# Fitting a minibinder to a phage head-tail adaptor

A methionine sits in a loop of the target, a phage head-tail adaptor from Enterococcus, where it meets two helices of a 92-residue minibinder. Nearby target strands mix nonpolar and acidic side chains.

Target sequence: MLPFEILREEDTGEVDERNNPIMEWTVIHTLEGLMDMITGSDEQTYQNSLIATSQQVLISEDTSFEVLTTDRIKNPRTGIEFEITYVDDVMELKHHIEIYCKRWT

Starting binder: SRDFAEVFREAPEEAGGDPAIESQLARAIMRNRDYQPAIRLQAVSIFQRHNPKDLDLVRELRRVLEEVIRVAKSDFTRRKAMRYRAALEDVL

Co-folded model of the target and the binder:
Amino acid sequence: MLPFEILREEDTGEVDERNNPIMEWTVIHTLEGLMDMITGSDEQTYQNSLIATSQQVLISEDTSFEVLTTDRIKNPRTGIEFEITYVDDVMELKHHIEIYCKRWT
Amino acid sequence: SRDFAEVFREAPEEAGGDPAIESQLARAIMRNRDYQPAIRLQAVSIFQRHNPKDLDLVRELRRVLEEVIRVAKSDFTRRKAMRYRAALEDVL
């Protein structure tokens, strides 16, 4: 299990010179997990349309924090960020979560 | 058929379907070896979500998961099914 950062866009409470809110992506939680590649097959393309558009899944036993589809994942070792497409509490057992994602471009 | 599986793939809980009907359909899909292992695995998840306290069905869920693990051609699908089996064993 390796640390991954969960980023959320939040209002800083400050404004720019045109009085627009300044928004910032902040690390709000660190998940211990395993990033797994979604390998191509007809079986995987039919599981869930959101899964079919993802490249990777972050698997974690940390069910203590609600991750939102509007959050991002960052690997702090590589700096690579991921867009979240689907979050699954597997069978709603609160045993582990699967966060489906693709590389942010 | 494909249309049946597509309904489950498009997040049946968001479709607002009757839980009893979704449960019956999910059970039928997970029992049917003619469906691809990945589709059967999704049906296991849907069925368990609607029947969380039915311990008599845990044996059926485990049996389906073990079959998916054995026959899946995708390593990704096999590893996902192994995680589902582990979750059932650790919780129930």
């Amino acid at each position: 299990m390796l640390p991954f950062e969960i980023l959320r866009e939040e209002d800083t409470g400050e404004v720019d010179e045109r009085n627009n809110p300044i928004m910032e992506w902040t690390v709000i939680h660190t998940l211990e997990g395993l990033m797994d590649m979604i390998t191509g097959s007809d079986e995987q393309t039919y599981q869930n349309s959101l899964i079919a558009t993802s490249q990777q899944v972050l698997i974690s036993e940390d069910t203590s924090f609600e991750v939102l589809t509007t959050d991002r994942i960052k690997n702090p070792r590589t700096g690579i960020e991921f867009e979240i497409t689907y979050v699954d509490d597997v069978m709603e057992l609160k045993h582990h979560i699967e966060i489906y994602c693709k590389r942010w471009t | 058929s494909r249309d049946f599986a597509e309904v489950f793939r498009e997040a049946p809980e968001e479709a607002g379907g009757d839980p009893a009907i979704e449960s019956q359909l999910a059970r039928a899909i997970m029992r049917n070896r003619d469906y691809q292992p990945a589709i059967r695995l999704q049906a296991v998840s849907i069925f368990q979500r609607h029947n969380p306290k039915d311990l008599d069905l845990v044996r059926e869920l485990r049996r389906v998961l073990e079959e998916v693990i054995r026959v899946a051609k995708s390593d990704f699908t096999r590893r996902k099914a192994m995680r589902y089996r582990a979750a059932l064993e650790d919780v129930l």

All structures and binding effects here are computed, and none has been checked by experiment. Each mutant alters the binder and is compared with the template, the best design up to that point.

## Around the edges of the interface

Problem 1. Binder Phe4, in helix 1, has no lasting contact with the target. What does p.Phe4Tyr do?

Solution. Predicted binding is essentially unchanged, and the template stays. Tyr4 finds no steady partner for its added hydroxyl on the target.

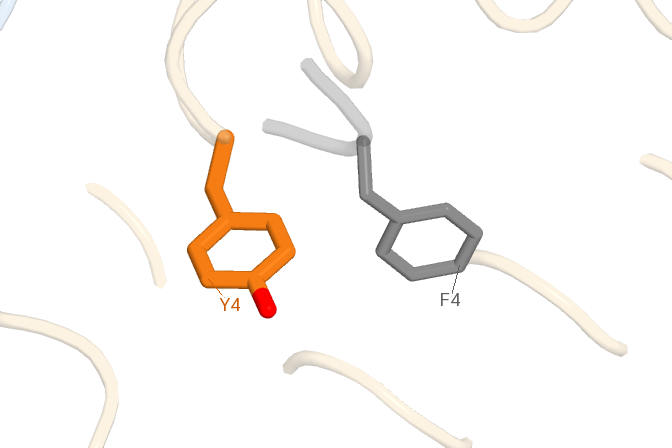
The p.Phe4Tyr site, with the old binder laid onto the new pose, shows the old side chain in gray and the new in orange, while target residues, blue in close-ups, are too distant to draw. Dashes in these pictures mark polar contacts in a single prediction; the text goes by what most predictions agree on, which may be fewer bonds.

Problem 2. Binder Pro52, in a loop, also lacks a steady target contact. How does p.Pro52Lys fare?

Solution. The mutant is predicted to bind about equally well and is not kept. Lys52 does not engage the target, although elsewhere binder Thr77 gains a hydrogen bond to target Glu43.

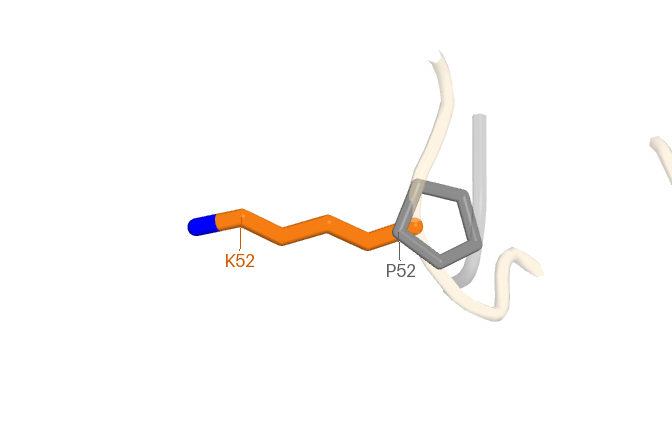
The p.Pro52Lys site, with no target residue close enough to draw.

Problem 3. Binder Ala38, in helix 3, grazes target Gln47, and Ala87, in helix 5, rests against target His95. What follows from p.Ala38Gln/p.Ala87Gln?

Solution. The result is a predicted loss, with no reliable placement of the binder. Glutamine may be too long for a space that suits alanine, but either position could be responsible.

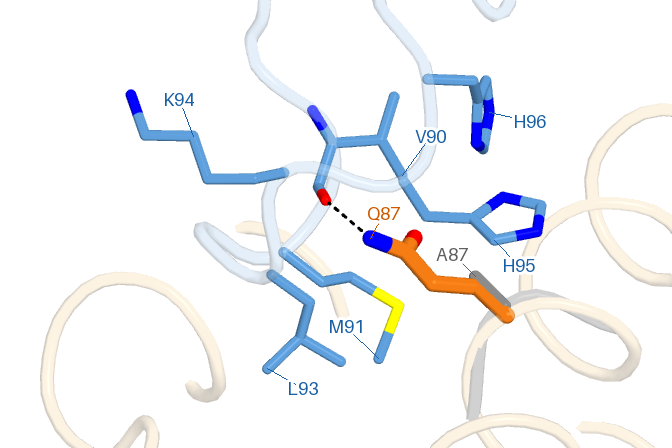
The p.Ala87Gln site beside target Val90, Met91, Leu93 and His95.

Problem 4. Binder Arg9, in helix 1, brushes target Asn48 and Ser49, while binder Ser74, in a loop, skims target Thr39 and Ser41. What does p.Arg9Ala/p.Ser74Ala do?

Solution. This mutant is predicted to bind worse, and its position on the target is uncertain. Light polar contacts may contribute, though ones this faint do not clearly explain the result.

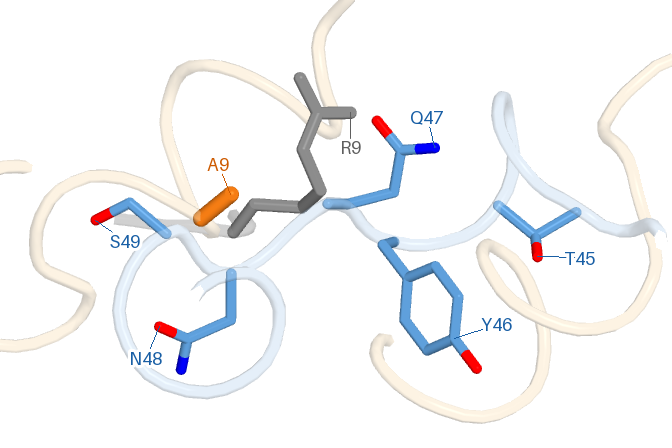
The p.Arg9Ala site with target residues Thr45 through Ser49.

## Helix 5 and the target's strands

Problem 5. Binder Lys80 forms a salt bridge with target Glu98 and a hydrogen bond to target Tyr100, and binder Ala87 meets target His95. How does p.Lys80Ser/p.Ala87Ser compare?

Solution. A large predicted loss follows, and no dependable complex emerges. Serine lacks lysine's reach and charge, so a missing salt bridge is a plausible cause, though the change at 87 may share the blame.

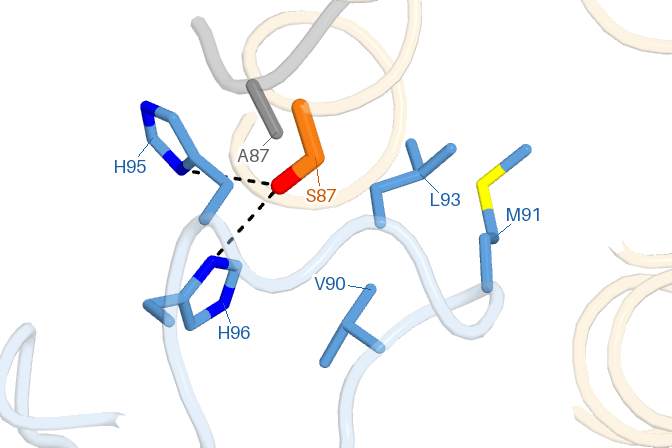
The p.Ala87Ser site among target Val90, Met91, Leu93, His95 and His96.

Problem 6. Binder Thr77, early in helix 5, has no steady target partner in the template. What happens with p.Thr77Lys?

Solution. The mutant is predicted to bind worse. Its placement is too doubtful to reveal why, but a long lysine may fit poorly beside the target's helix.

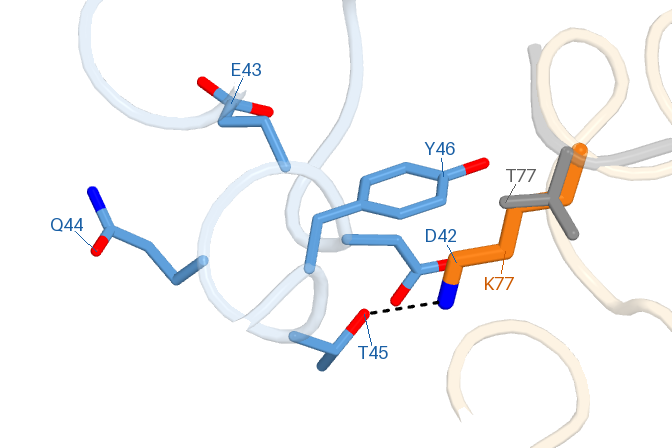
The p.Thr77Lys site with target residues Asp42 through Tyr46.

Problem 7. Binder Arg79 makes a salt bridge with Asp36 on a target strand. What is the effect of p.Arg79Tyr?

Solution. The predicted loss is large, and the binder has no well-defined seat. Neutral tyrosine cannot replace the charge pairing with aspartate. Because this mutation comes alone, it points directly to the value of Arg79.

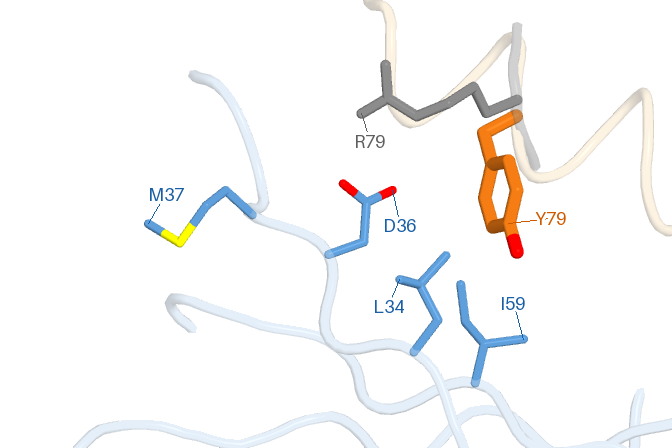
The p.Arg79Tyr mutant laid onto the template's pose, with target Leu34, Asp36, Met37 and Ile59.

Problem 8. Binder Arg83 lies against target Ile59 and His96 and forms a salt bridge with target Glu98. Its neighbor Tyr84 covers target Val90 and Met91. What does p.Arg83Ser/p.Tyr84Val do?

Solution. The pair brings a predicted loss and leaves the bound arrangement unclear. Shortening both side chains probably gives up charge pairing and nonpolar contact, in shares that cannot be separated.

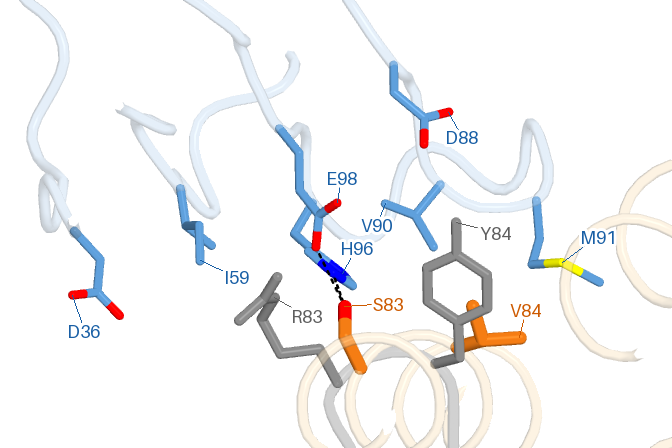
The p.Arg83Ser/p.Tyr84Val sites facing target Ile59, Val90, Met91, His96 and Glu98.

Problem 9. Binder Gln36, in a loop, lightly meets target Glu43 and Tyr46, while binder Phe76 nestles against target Met37, Ile38 and Val57. How does p.Gln36Lys/p.Phe76Val fare?

Solution. It is predicted to bind far worse, without a trustworthy bound structure. Valine probably cannot cover the nonpolar patch as the phenyl ring does, although Lys36 may also contribute.

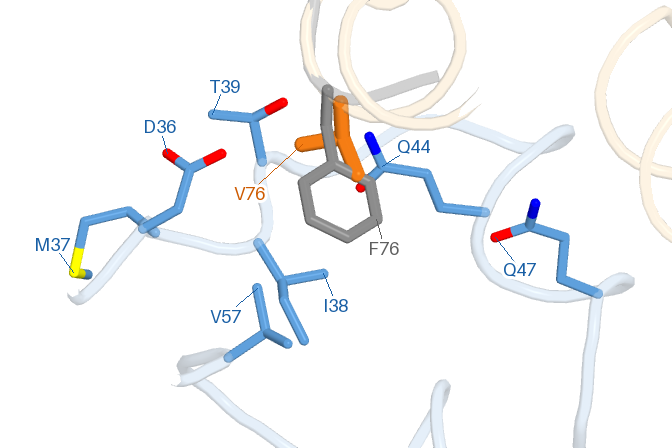
The p.Phe76Val site, with the mutant laid onto the template's pose, near target Met37, Ile38 and Val57.

## Helices 3 and 4 and the target's methionine loop

Problem 10. Binder Gln48, in helix 3, leans on target Met91, and binder Ala87 on target His95. What comes of p.Gln48Asn/p.Ala87Ser?

Solution. This is a predicted loss, so the starting design remains the template. The modelled placement is unreliable, but short polar side chains may suit this partly nonpolar loop poorly. Neither mutation is tested alone.

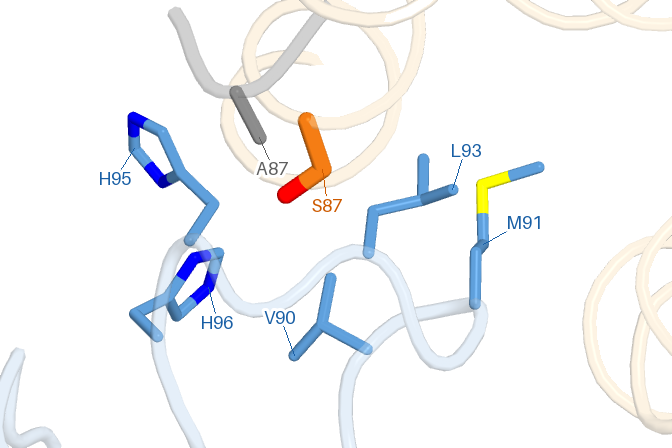
The p.Ala87Ser site near target Met91, Leu93 and His95.

Problem 11. Binder Leu61, in helix 4, makes no regular contact with the target. What does p.Leu61Ala do?

Solution. It gives a large predicted gain and becomes the template. Ala61 also stays clear of the target, but binder Tyr84 now presses against target Glu98 and hydrogen bonds to it. The smaller side chain may let the binder's helices settle differently, which would be an indirect effect.

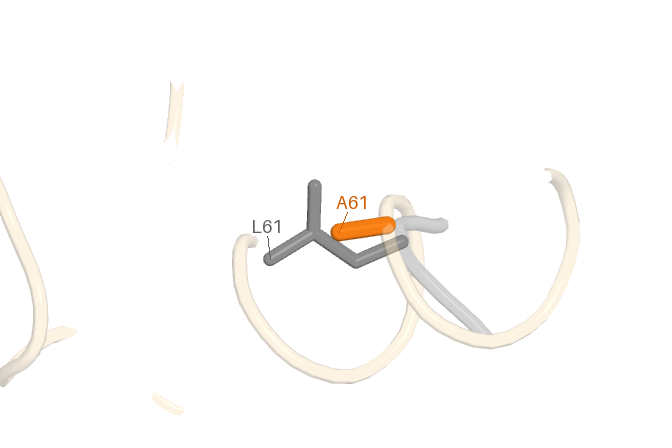
The p.Leu61Ala site, with no target residue within drawing range.

Problem 12. Binder Gln48 still rests on target Met91. How does p.Gln48Tyr compare with the template?

Solution. The mutant is predicted to bind far worse. Tyr48 reaches target Leu93 as well as Met91, and binder Lys80 gains a salt bridge to target Glu98. However, binder Tyr84 loses its hold on Glu98, and binder Phe76 loses the template's contact with target Asp36. The bulky ring may win local contact by displacing helix 5.

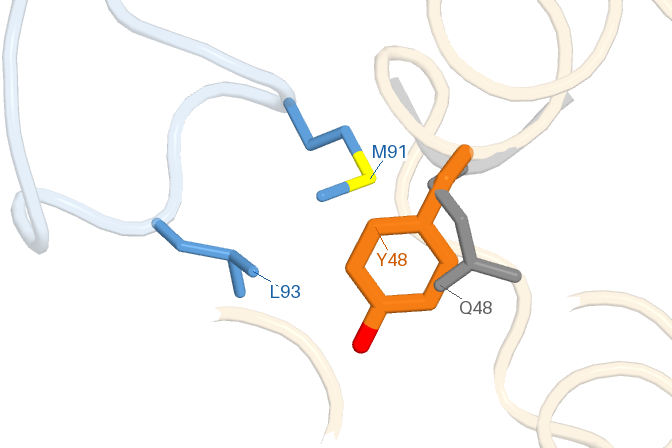
The p.Gln48Tyr site against target Met91 and Leu93.

## The N-terminal end and the flanks of the site

Problem 13. Binder Ala5, in helix 1, has no steady target contact, while Arg49, in helix 3, lies along target Glu92. What follows from p.Ala5Asn/p.Arg49Tyr?

Solution. The outcome is a predicted loss. Asn5 hydrogen bonds to the backbone of target Tyr46 and touches target Gln47, and Tyr49 keeps the Glu92 contact. Yet binder Tyr84 and Phe76 again part from target Glu98 and Asp36, respectively, which may outweigh the additions.

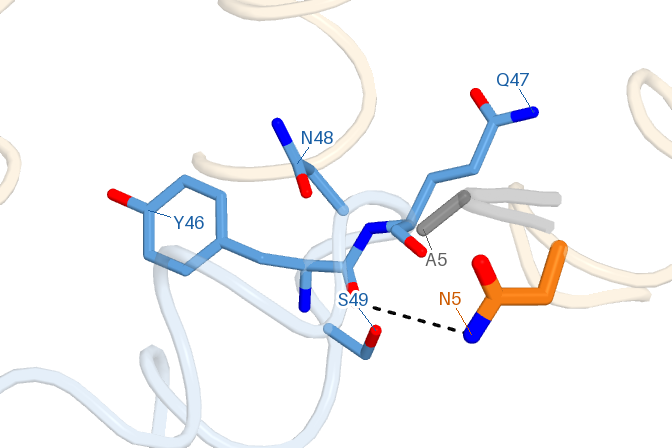
The p.Ala5Asn site with target residues Tyr46 through Ser49.

Problem 14. Binder Asp3, in a loop, has no lasting target partner, and Ser45, in helix 3, just reaches target Asp88 and Met91. What does p.Asp3Thr/p.Ser45Met do?

Solution. The pair is predicted to bind worse. Thr3 remains unengaged, and Met45 only skims target Tyr86, Asp88 and Met91. Binder Phe76, Thr77 and Lys80 gain contacts with target Tyr100, Tyr46 and Asp88, respectively. Meanwhile Phe76 leaves target Asp36 and Val57, and binder Arg83 leaves target His96, suggesting a less favorable seating of helix 5.

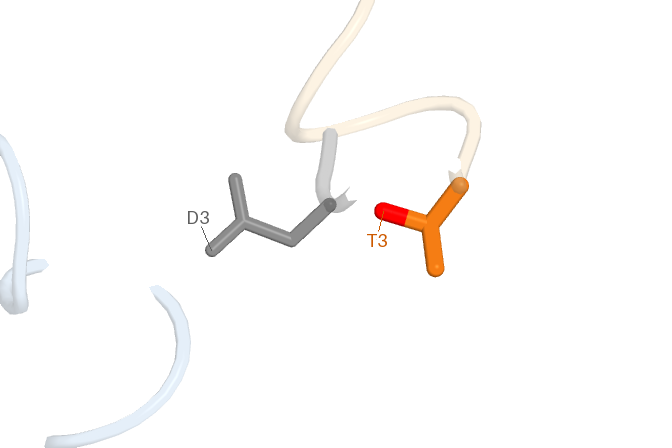
The p.Asp3Thr site, with the old binder laid onto the new pose and no target residue near enough to draw.

Problem 15. Binder Phe4 and Pro52 still lack steady target contacts in the template carrying Ala61. How does p.Phe4Tyr/p.Pro52Lys fare?

Solution. Together they yield a predicted gain, and both enter the template. Tyr4 has no steady contact, but Lys52 now forms a salt bridge with target Glu92 and lies against target Leu93. Lysine's charged tip and nonpolar stem suit those partners. Each mutation alone is neutral in the starting design, so the benefit may depend on their pairing, on Ala61, or on both.

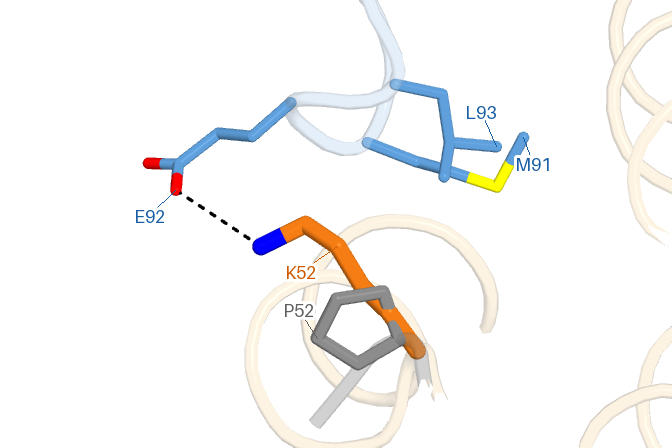
The p.Pro52Lys site beside target Met91, Glu92 and Leu93.

Problem 16. In binder helix 3, Ile39 contacts target Tyr46 and Gln48 contacts target Met91. What is the effect of p.Ile39Tyr/p.Gln48Val?

Solution. The mutant is predicted to bind better and becomes the template. Both positions keep their partners, and binder Lys52 gains a hydrogen bond to the backbone of target Glu92. Tyr39 may offer favorable ring contact, and compact, nonpolar valine may suit Met91 better than a polar amide or a bulky tyrosine. Neither mutation can take sole credit.

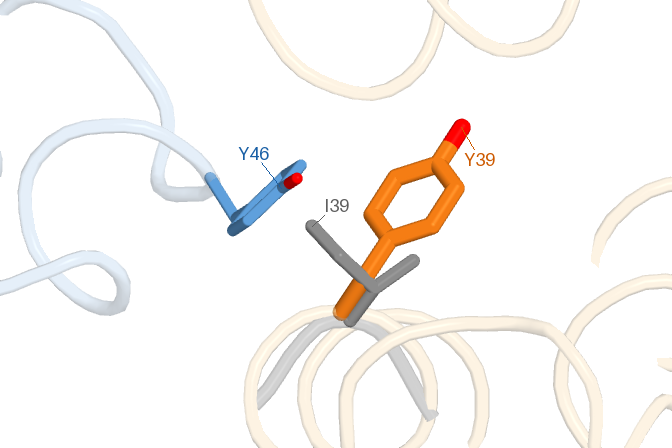
The p.Ile39Tyr site next to target Tyr46.

Problem 17. Binder Ala86, in helix 5, makes glancing contact with target His95. What does p.Ala86Ser do?

Solution. Predicted binding holds about level, and the template stays. Ser86 likewise only grazes His95, so its hydroxyl appears to add little.

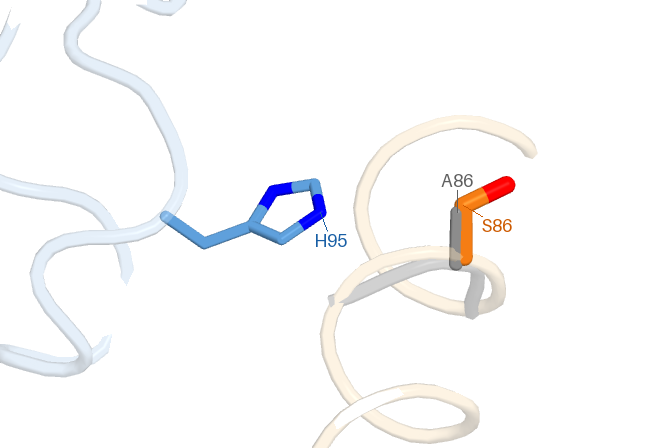
The p.Ala86Ser site next to target His95.

## The whole interface

The best design carries p.Phe4Tyr/p.Ile39Tyr/p.Gln48Val/p.Pro52Lys/p.Leu61Ala. It is predicted to bind far better than the start, with a confidently modelled interface.

Its sequence: SRDYAEVFREAPEEAGGDPAIESQLARAIMRNRDYQPAYRLQAVSIFVRHNKKDLDLVREARRVLEEVIRVAKSDFTRRKAMRYRAALEDVL

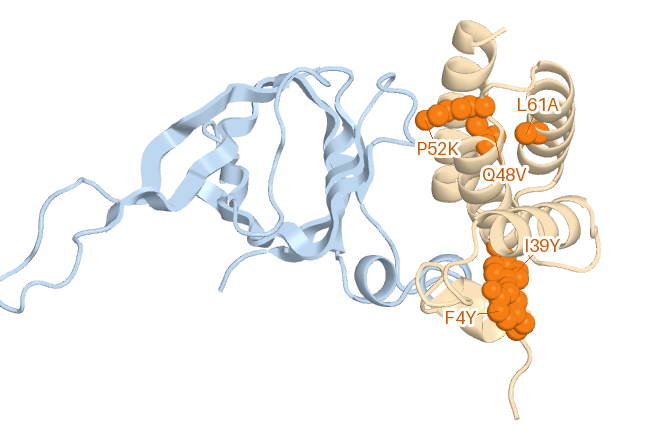
The whole complex, with the target in pale blue, the binder in pale orange and side chains that differ from the start as orange spheres.

The predictions favor an interface carried by binder helix 5. Phe76 supplies a nonpolar ring for target Met37, Ile38 and Val57. Long, positive side chains at 79, 80 and 83 meet target Asp36, Tyr100 and Glu98, while binder Tyr84 spans target Met91 and Glu98. Among these positions, only 79 is tested alone. Alanine at 87 appears to suit target His95, though its replacements always accompany another mutation.

On the flanks, the favored combination places an aromatic residue at 39 against target Tyr46, a compact nonpolar one at 48 against target Met91, and lysine at 52 beside target Glu92 and Leu93. Away from the target, alanine is favored over leucine at 61.

The predictions argue against shortening or neutralizing helix 5's main contact residues, against lysine at 77 or tyrosine at 48, and against adding peripheral contacts at the expense of those made by binder Phe76 and Tyr84.